The target is immunity protein 8 of a polymorphic toxin system from Chryseobacterium. Its binding site consists of one face of a helix and the loops that follow it, and the binder is an antibody Fv with a heavy chain (HC) and a light chain (LC).

Target sequence: MALPKKTSKIITVNNIKYSWMASGNDDIIYLIICLKESPGQKLLASFNYVNIFENDIVEVQIIPSIVKQVIEYAINKGWNPYKKGKEFNIGTMNDLINYTT

Starting binder: VH: EVKLEESGGGLVQPGGSMKLSCVASGFDSDVYVINWVRQSPEKGLEWVAEIPFLERKSVTYYAESVKGRFTISSDKSKRSVYLQMNNLRAEDTGIYFCSLLLNGFSYWGQGTLVTVSS VL: QAVVTQESALTTSPGETVTLTCRSSTGSEGESHTYNWVQEKPDHLFTGLIGGTDDRMPGVPARFSGSLIGDKAALTITGAQTDDEAIYFCALVNVYYWVFGGGTKLTVL

Modelled complex:
């Protein structure tokens, strides 16, 4: 099932187009990703709003470079965006993401 | 063709140290994951450590049995990964493989034997 | 930490269909995980077969397939060949760690 067009964004990773959206509550940002065309299994990632980086409190913002890293890592961990199935929950990604680029 | 080549194994005394190397080649992605896995008759295959390569290395993961004693490191420009093993114990004896995880698929090297014995 | 359980041994015959199973002590709640299947032949020759639970690696014969059957991962060999005699390991792949099963020794008589 495709993501809503009005609230989702498009990213191209390795020549494949994905739709993505981020939404949050008090403490957690959820990032949902699927193929732009003919979507299969959705990818779900979560981020704590506040990250502890070098003993500093840093607010997380979901930007395209973070979305790309989540997609690539999830594919390596066995997410297949072409297959139907339950949402693939890759968990909390705060520690894996490189925030500087 | 993906190739993985481990080296650096040998005989070492309990309490000693050893450094293993792994060179990975034959693929074009800058985003991949390298694992160390060991095999022994007593425990079969046992995952040891992992280093994911995203844009930059940011985090490493270890099995509980090796935390504090083993350190995984890398030289991404050489597509090389290292496993520094300190305070070795008899139970660390085994064949150590590096394994590439790329697009969900695992690729394996030939292994290097580590023997920890008096 | 999760425990992955496999049959210790199975016997089949050439031309038969055989299914190896893999069960994790960790349920499906929380983070998703996938299963990889790896074949070991002498001397310690490891070859990946299945990634992402049901994706066959390029170059792996079509007789090998991966699936989920209920809460178990399964490796099915449709039309087993004598050359398929090997040890087959299941690996649970998670964001933070891997857990290997004990391996299934497949005999093809």
């Amino acid at each position: 099932m495709a993501l809503p067009k009005k609230t989702s964004k498009i990213i191209t990773v390795n020549n494949i187009k994905y739709s993505w959206m981020a939404s949050g509550n008090d403490d957690i940002i959820y990032l949902i990703i699927c193929l732009k065309e003919s979507p299969g299994q959705k990818l779900l990632a979560s981020f704590n709003y506040v990250n502890i980086f070098e003993n500093d409190i840093v607010e997380v913002q979901i930007i395209p470079s973070i979305v790309k890293q989540v997609i690539e890592y999830a594919i390596n961990k066995g997410w297949n965006p072409y297959k139907k199935g339950k949402e693939f929950n890759i968990g909390t990604m705060n520690d894996l993401i490189n925030y500087t680029t | 063709e993906v190739k993985l080549e481990e080296s650096g194994g040998g005989l070492v005394q309990p309490g000693g140290s050893m450094k293993l190397s792994c060179v990975a080649s034959g693929f074009d992605s800058d985003v991949y994951v390298i694992n160390w896995v060991r095999q022994s008759p007593e425990k079969g295959l046992e995952w040891v450590a992992e280093i994911p390569f995203l844009e930059r290395k940011s985090v490493t993961y270890y099995a509980e049995s090796v935390k504090g004693r083993f350190t995984i490191s890398s030289d991404k420009s050489k597509r090389s990964v290292y496993l520094q093993m300190n305070n070795l114990r008899a139970e660390d004896t085994g064949i150590y493989f590096c394994s590439l995880l790329l697009n969900g698929f695992s690729y394996w090297g030939q292994g290097t034997l580590v023997t920890v014995s008096s | 930490q999760a425990v992955v359980t496999q049959e210790s041994a199975l016997t089949t015959s050439p031309g038969e269909t055989v299914t190896l199973t893999c069960r994790s002590s960790t349920g499906s709640e929380g983070e998703s995980h996938t299963y990889n299947w790896v074949q070991e032949k002498p001397d310690h020759l490891f070859t990946g077969l299945i990634g992402g639970t049901d994706d066959r690696m390029p170059g792996v014969p079509a007789r090998f397939s991966g699936s989920l059957i209920g809460d178990k991962a399964a490796l099915t060999i449709t039309g087993a060949q004598t050359d398929d005699e090997a040890i087959y390991f299941c690996a649970l792949v998670n964001v933070y760690y891997w857990v290997f099963g004990g391996g299934t020794k497949l005999t093809v008589l």

Binder residues carry an HC or LC prefix, and unprefixed residues belong to the target. Numbering is sequential along each chain, not by an antibody scheme. All structures here are computed, so every effect on binding is a prediction rather than a measurement.

The helix presents Tyr73, Ile75, Asn76 and Lys77, while the loops supply Lys83, Phe88, Asn89 and Leu96. Each design makes a few replacements in the incumbent, the best binder so far.

## Design 1: HC L101V/G104N and LC Y96S

In CDR-H3, HC Leu101 rests against Asn76 and Lys77, and HC Gly104 forms backbone-to-backbone hydrogen bonds with Ile75 and Asn76. LC Tyr96 hydrogen-bonds to the Thr92 backbone. By the model, this design is far less likely to bind than the starting binder.

The valine reaches only Asn76, and the serine makes no lasting contact. The asparagine bonds to Asn76 and Gly78 but not Ile75. A side chain at HC 104 may hinder the close approach of the backbones, though any of the replacements could contribute.

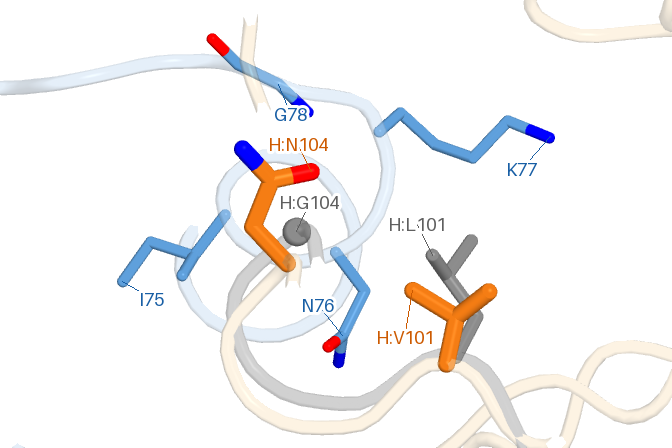
HC G104N/L101V beside Ile75, Asn76, Lys77 and Gly78, with old side chains gray, new ones orange and target residues blue. Dashes in these pictures mark polar contacts in a single prediction; only those that persist from model to model count as bonds in the text.

## Design 2: HC L101N and LC S28Y/V93Y

HC Leu101 lies against Asn76 and Lys77, while LC Ser28 only grazes Lys86, and LC Val93 grazes Lys77. The model makes binding much less likely than for the incumbent.

LC Tyr28 now packs against Lys86 and LC Tyr93 against Lys77, but HC Asn101 scarcely reaches Asn76, and contacts with Ile75 and Tyr73 are lost elsewhere. The added aromatic packing apparently cannot offset a poorer fit along the helix.

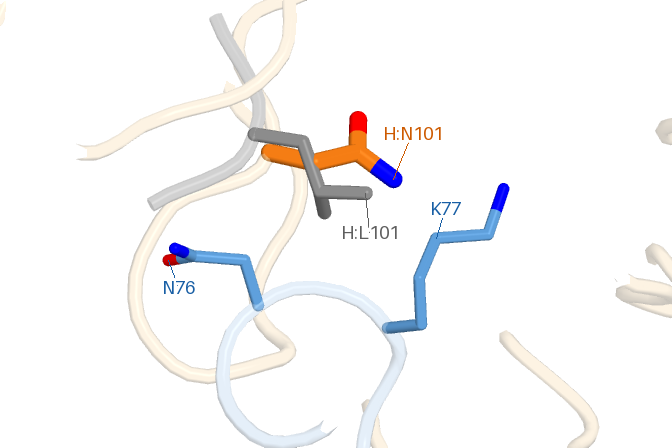
HC L101N beside Asn76 and Lys77.

## Design 3: HC L102Q and LC T34D/D55M

HC Leu102 brushes Asn76. LC Thr34 bonds to the Lys77 backbone and touches Gly78 and Phe88, while LC Asp55 bonds to Asn80 and forms a salt bridge with Lys83. The design is about as likely to bind as the incumbent, by the model, and is not kept.

The glutamine stays peripheral, the aspartate retains only Gly78, and the methionine leans on Asn80. Gains elsewhere, including a backbone hydrogen bond from HC Glu55 to Asn98, may balance the lost polar contacts.

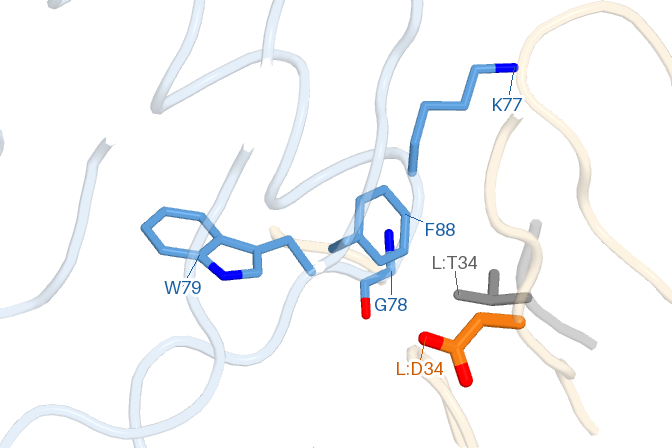
LC T34D with Lys77, Gly78, Trp79 and Phe88.

## Design 4: LC S32D/D54E/D55N

LC Ser32, in CDR-L1, sits against Phe88 and Asn89 and bonds to the Asn89 backbone through both its backbone and its hydroxyl. In CDR-L2, LC Asp54 and LC Asp55 pair with Lys83, the latter also bonding to Asn80. Binding becomes less likely in the model.

The binder shifts. LC Asp32 keeps only Phe88, and neither new CDR-L2 residue holds a steady contact. Releasing Asn89 and Lys83 together probably loosens the light chain's hold on the loops.

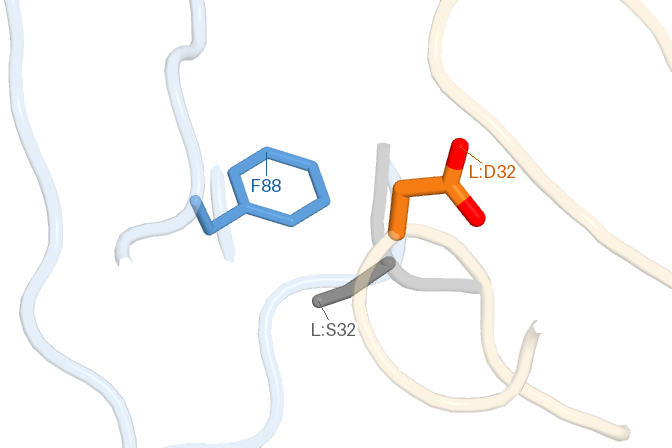
LC S32D near Phe88, with the old binder laid onto the new pose.

## Design 5: LC E31Y/D55N/W98T

LC Glu31 touches Gly91, LC Asp55 engages Asn80 and Lys83, and LC Trp98 just reaches Lys77. The modelled likelihood of binding is essentially unchanged, so the incumbent stays.

The tyrosine still touches Gly91, and the threonine has no stable partner. The asparagine preserves the Asn80 hydrogen bond without the salt bridge, suggesting that charge at LC 55 is dispensable.

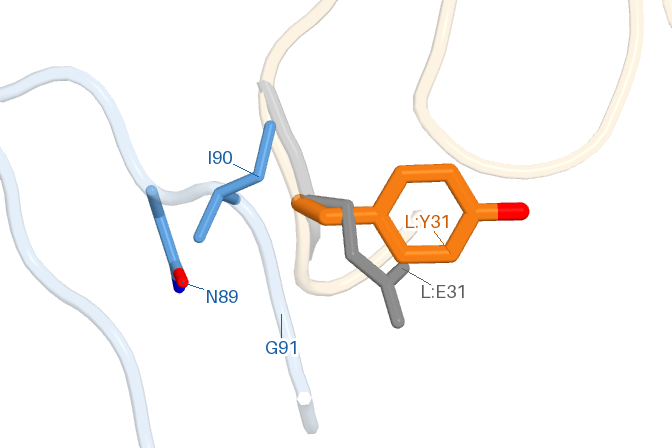
LC E31Y alongside Asn89, Ile90 and Gly91.

## Design 6: HC E55N and LC S32F

HC Glu55 lies at the fringe of Lys68, Gln69 and Asn98, while LC Ser32 contacts Phe88 and bonds to Asn89. This pair leaves the antibody far less likely to bind, by the model.

HC Asn55 makes no lasting contact. The phenylalanine keeps the packing and backbone pairing but has no hydroxyl to offer Asn89, and contacts with Ile75 and Tyr73 disappear elsewhere. A small hydrogen-bonding side chain seems to suit this spot better than a ring.

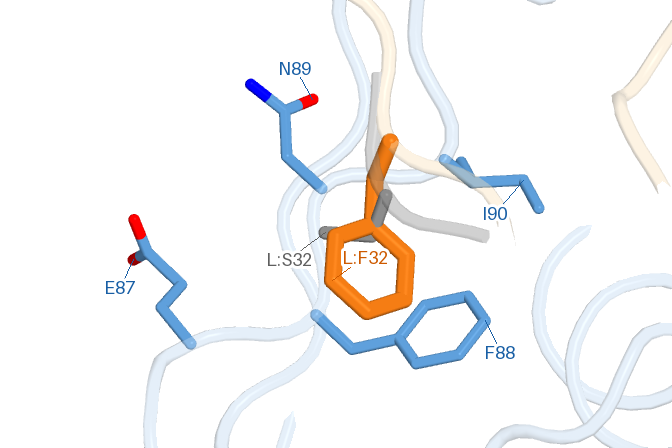
LC S32F with Glu87, Phe88, Asn89 and Ile90.

## Design 7: HC N103G and LC V93I

HC Asn103 rests on Ile75 and bonds through its backbone to Asn76, and LC Val93 grazes Lys77. By the model, the result is more likely to bind. It becomes the incumbent, and both replacements carry forward.

The glycine gives up Ile75 but keeps the Asn76 bond, and the isoleucine remains marginal. Elsewhere HC Lys57 gains contact with Leu96, while HC Leu101 loses Lys77. These contacts do not clearly explain the gain, although glycine may let CDR-H3 turn with less strain.

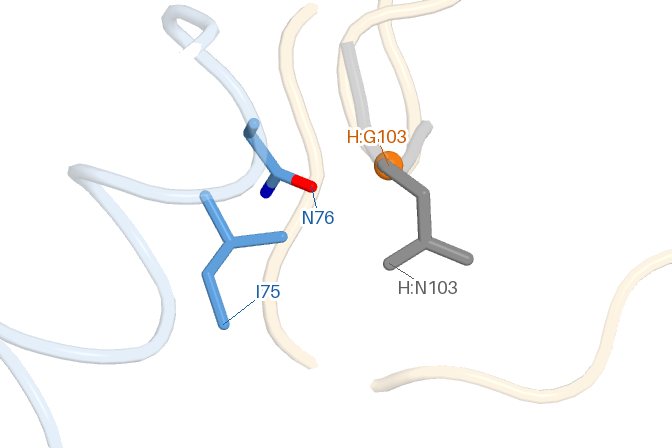
HC N103G beside Ile75 and Asn76.

## Design 8: HC Y32T/G104H

HC Tyr32 lightly touches Asn76, and HC Gly104 pairs with the backbones of Ile75 and Asn76. Against the new incumbent, the model finds this design less likely to bind.

The threonine remains peripheral. The histidine still bonds to Asn76 but merely packs against Ile75, and the binder shifts, with HC Leu54 leaving Gln69 and Tyr73. As in design 1, a side chain at HC 104 appears to disrupt backbone pairing.

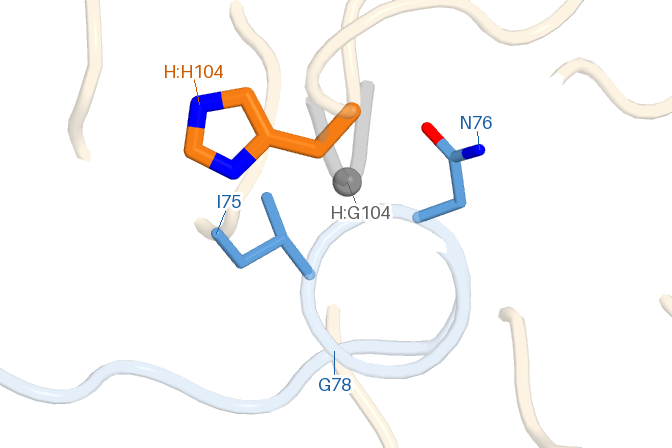
HC G104H with Ile75, Asn76 and Gly78.

## Design 9: HC L54I/E55Q and LC S32V

In the incumbent, HC Leu54 contacts Gln69, Tyr73 and Leu96. HC Glu55 touches Gln69 and pairs with Lys68, though it lies near the like-charged Glu72. LC Ser32 bonds to Asn89. The modelled chance of binding falls sharply.

The isoleucine loses Gln69, and the glutamine loses the salt bridge. The valine still touches Phe88 and Asn89 but forms no hydrogen bond there. Modest changes in size thus remove polar interactions from both chains, a plausible cause of the decline.

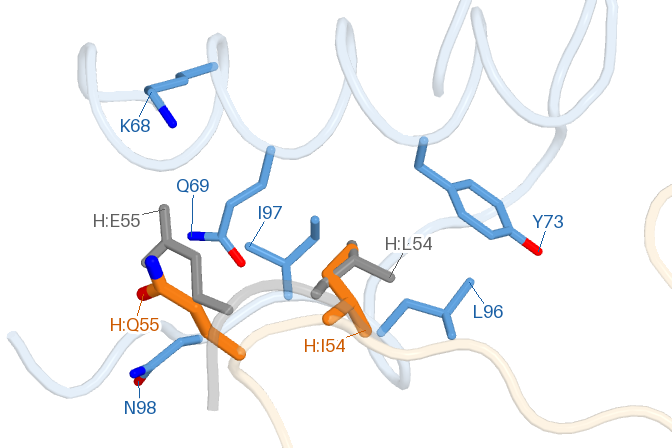
HC L54I/E55Q among Lys68, Gln69, Tyr73, Leu96, Ile97 and Asn98.

## Design 10: HC L101F and LC G52P

HC Leu101 sits against Asn76, and LC Gly52 only skims Gly78. The design is much less likely to bind, according to the model.

The proline packs against Gly78, but the phenylalanine hardly meets Asn76, and HC Gly104 loses its backbone pairing with Ile75 and Asn76. The ring may displace CDR-H3, or the rigid proline may distort CDR-L2.

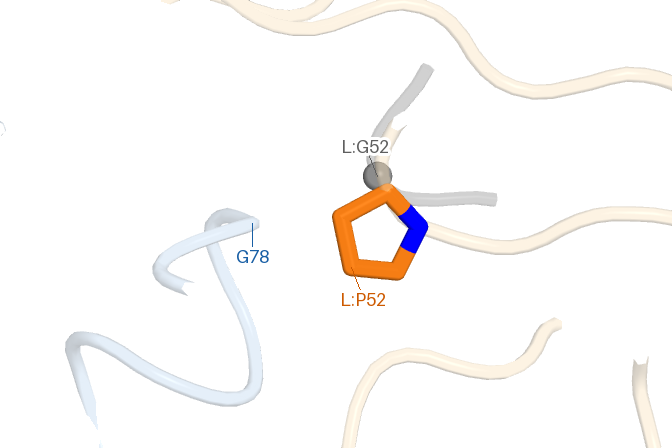
LC G52P next to Gly78.

## Design 11: HC Y32G/L101T/G103Q

All three positions face Asn76: HC Tyr32 brushes it, HC Leu101 packs against it, and HC Gly103 bonds to it through the backbone. The model judges binding far less likely.

The new residues keep those same contacts, but HC Val31 loses its bond to Asn76, and HC Leu54 leaves Gln69 and Tyr73. The damage seems indirect, perhaps through altered support for the heavy-chain loops.

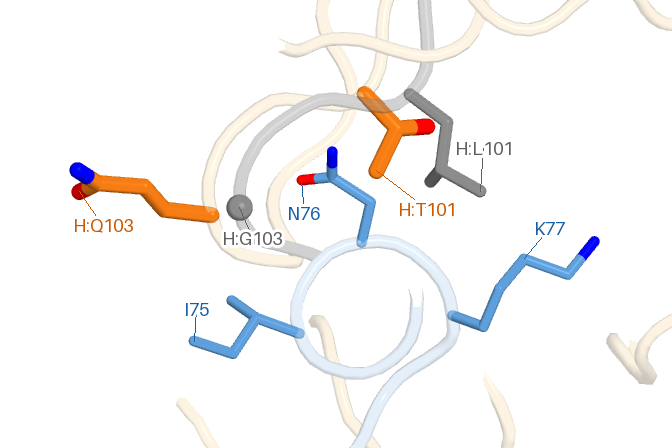
HC G103Q/L101T near Ile75, Asn76 and Lys77.

## Design 12: HC P52Y/R56N/V59H

In CDR-H2, HC Pro52 contacts Tyr73 and Leu96, HC Arg56 grazes Asn98, and HC Val59 lies against Asp95 and Leu96. This combination is less likely to bind, by the model.

The tyrosine bonds to the Tyr73 backbone and the histidine to the backbones of Asp95 and Leu96, while the asparagine stays marginal. However, HC Leu54 loses Tyr73 and Leu96. New hydrogen bonds must pay for displacing water, and here they probably fail to make up for the lost hydrophobic packing.

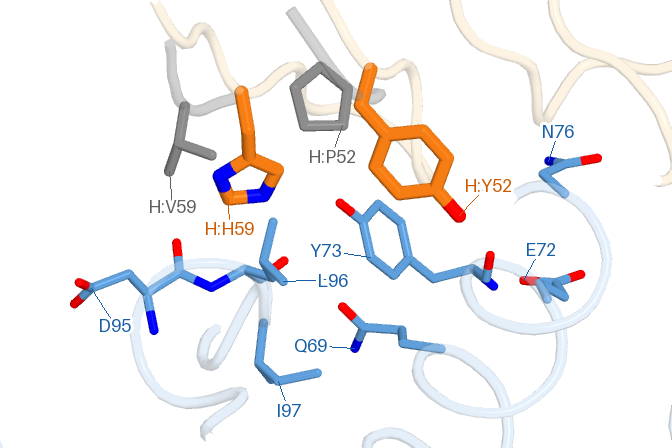
HC V59H/P52Y with target residues including Tyr73, Asp95 and Leu96.

## Design 13: HC L101F and LC I93L

HC Leu101 contacts Asn76, while LC Ile93 only just reaches Lys77. In the model, binding is far less likely than for the incumbent.

LC Leu93 now packs against Lys77, but the phenylalanine again makes little contact with Asn76. CDR-H2 contacts rearrange, with HC Pro52 and HC Leu54 losing Leu96. Since HC L101F fares badly with two different partners, it is the likelier cause.

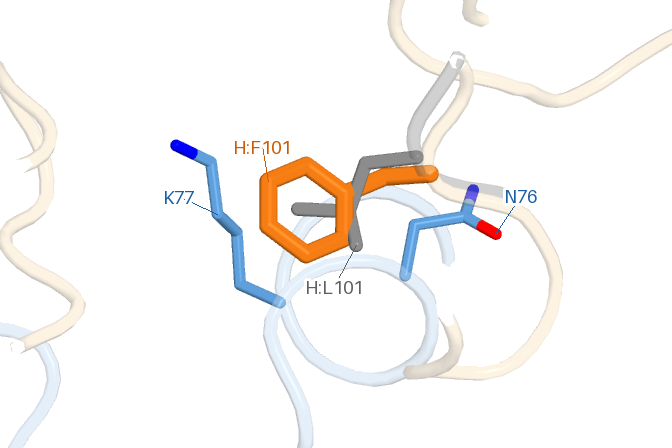
HC L101F beside Asn76 and Lys77.

## Design 14: HC R56K and LC G30K/D55N

HC Arg56 brushes Asn98, LC Gly30 makes a backbone hydrogen bond to Asn89, and LC Asp55 engages Asn80 and Lys83. The model finds this design more likely to bind, and all three replacements pass into the new incumbent.

HC Lys56 settles against Asn98, LC Lys30 loses the Asn89 bond, and LC Asn55 keeps only Asn80. Elsewhere HC Val33 gains Tyr73 and HC Glu55 bonds to Gln69, although HC Gly104 loses its bond to Asn76. The new heavy-chain contacts may explain the gain, but no single replacement can be credited.

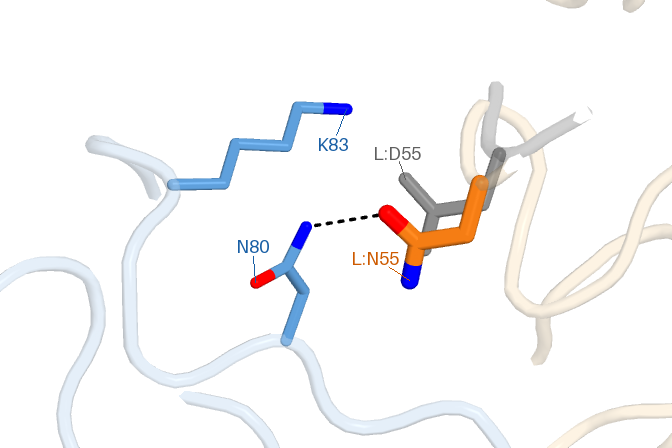
LC D55N with Asn80 and Lys83.

## Design 15: HC V33I/K57R

HC Val33 touches Tyr73, and HC Lys57 rests on Asp95. By the model, binding is about equally likely, and the incumbent is retained.

The isoleucine extends to Asn76 and Lys77, and the arginine adds a bond to the Asp95 backbone, while HC Val31 loses Tyr73. These conservative replacements appear tolerated, but their added contacts bring no clear predicted benefit.

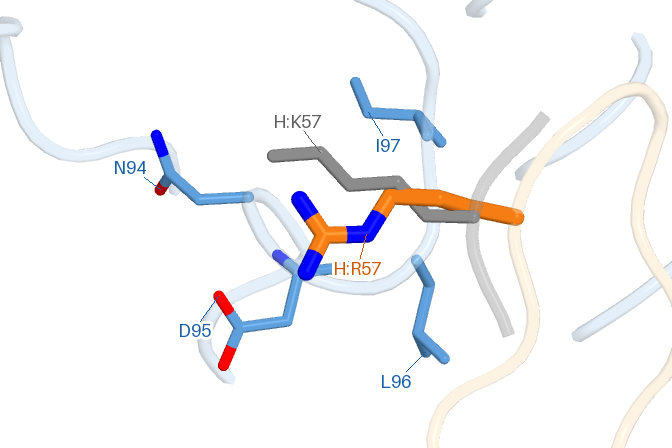
HC K57R alongside Asn94, Asp95, Leu96 and Ile97.

## What the predictions favor

Design 14 is the best overall, carrying HC R56K/N103G and LC G30K/D55N/V93I. By the model, it is more likely to bind than the starting binder, and its interface is predicted with confidence.

Final binder: VH: EVKLEESGGGLVQPGGSMKLSCVASGFDSDVYVINWVRQSPEKGLEWVAEIPFLEKKSVTYYAESVKGRFTISSDKSKRSVYLQMNNLRAEDTGIYFCSLLLGGFSYWGQGTLVTVSS VL: QAVVTQESALTTSPGETVTLTCRSSTGSEKESHTYNWVQEKPDHLFTGLIGGTDNRMPGVPARFSGSLIGDKAALTITGAQTDDEAIYFCALINVYYWVFGGGTKLTVL

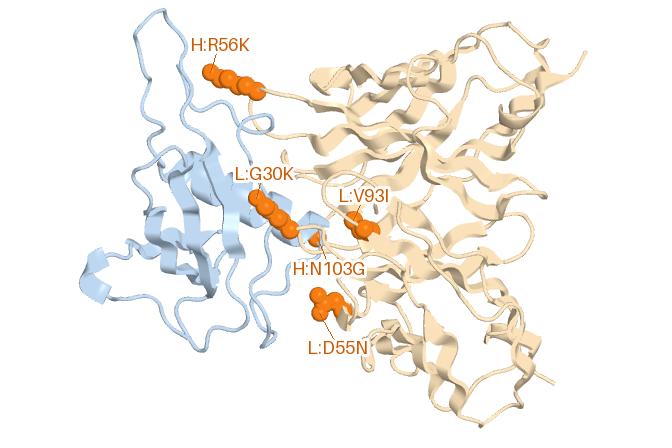
The whole final complex, with the target pale blue, the binder pale orange and side chains that differ from the start as orange spheres.

Because the replacements always come in groups, preferences at single positions are inferences. Along the helix, the predictions favor a CDR-H3 that brings its backbone close to Ile75 and Asn76, with leucine at HC 101 and glycine at HC 104 and perhaps HC 103. Nearby, HC Glu50 pairs with Lys77, although that position is never varied. Compact hydrophobic residues at HC 33, 52, 54 and 59 cover Tyr73 and Leu96, and HC Glu55 bonds to Gln69.

On the light-chain side, the predictions favor serine at LC 32, whose backbone and hydroxyl both engage Asn89. LC Asp54 supplies the salt bridge to Lys83, and with it in place a neutral asparagine suffices at LC 55.

The changes to avoid, by the model, are smaller, polar or aromatic replacements for HC Leu101, side chains at HC 104, loss of the LC Ser32 hydroxyl, and bulky CDR-H2 residues that trade hydrophobic packing for hydrogen bonds.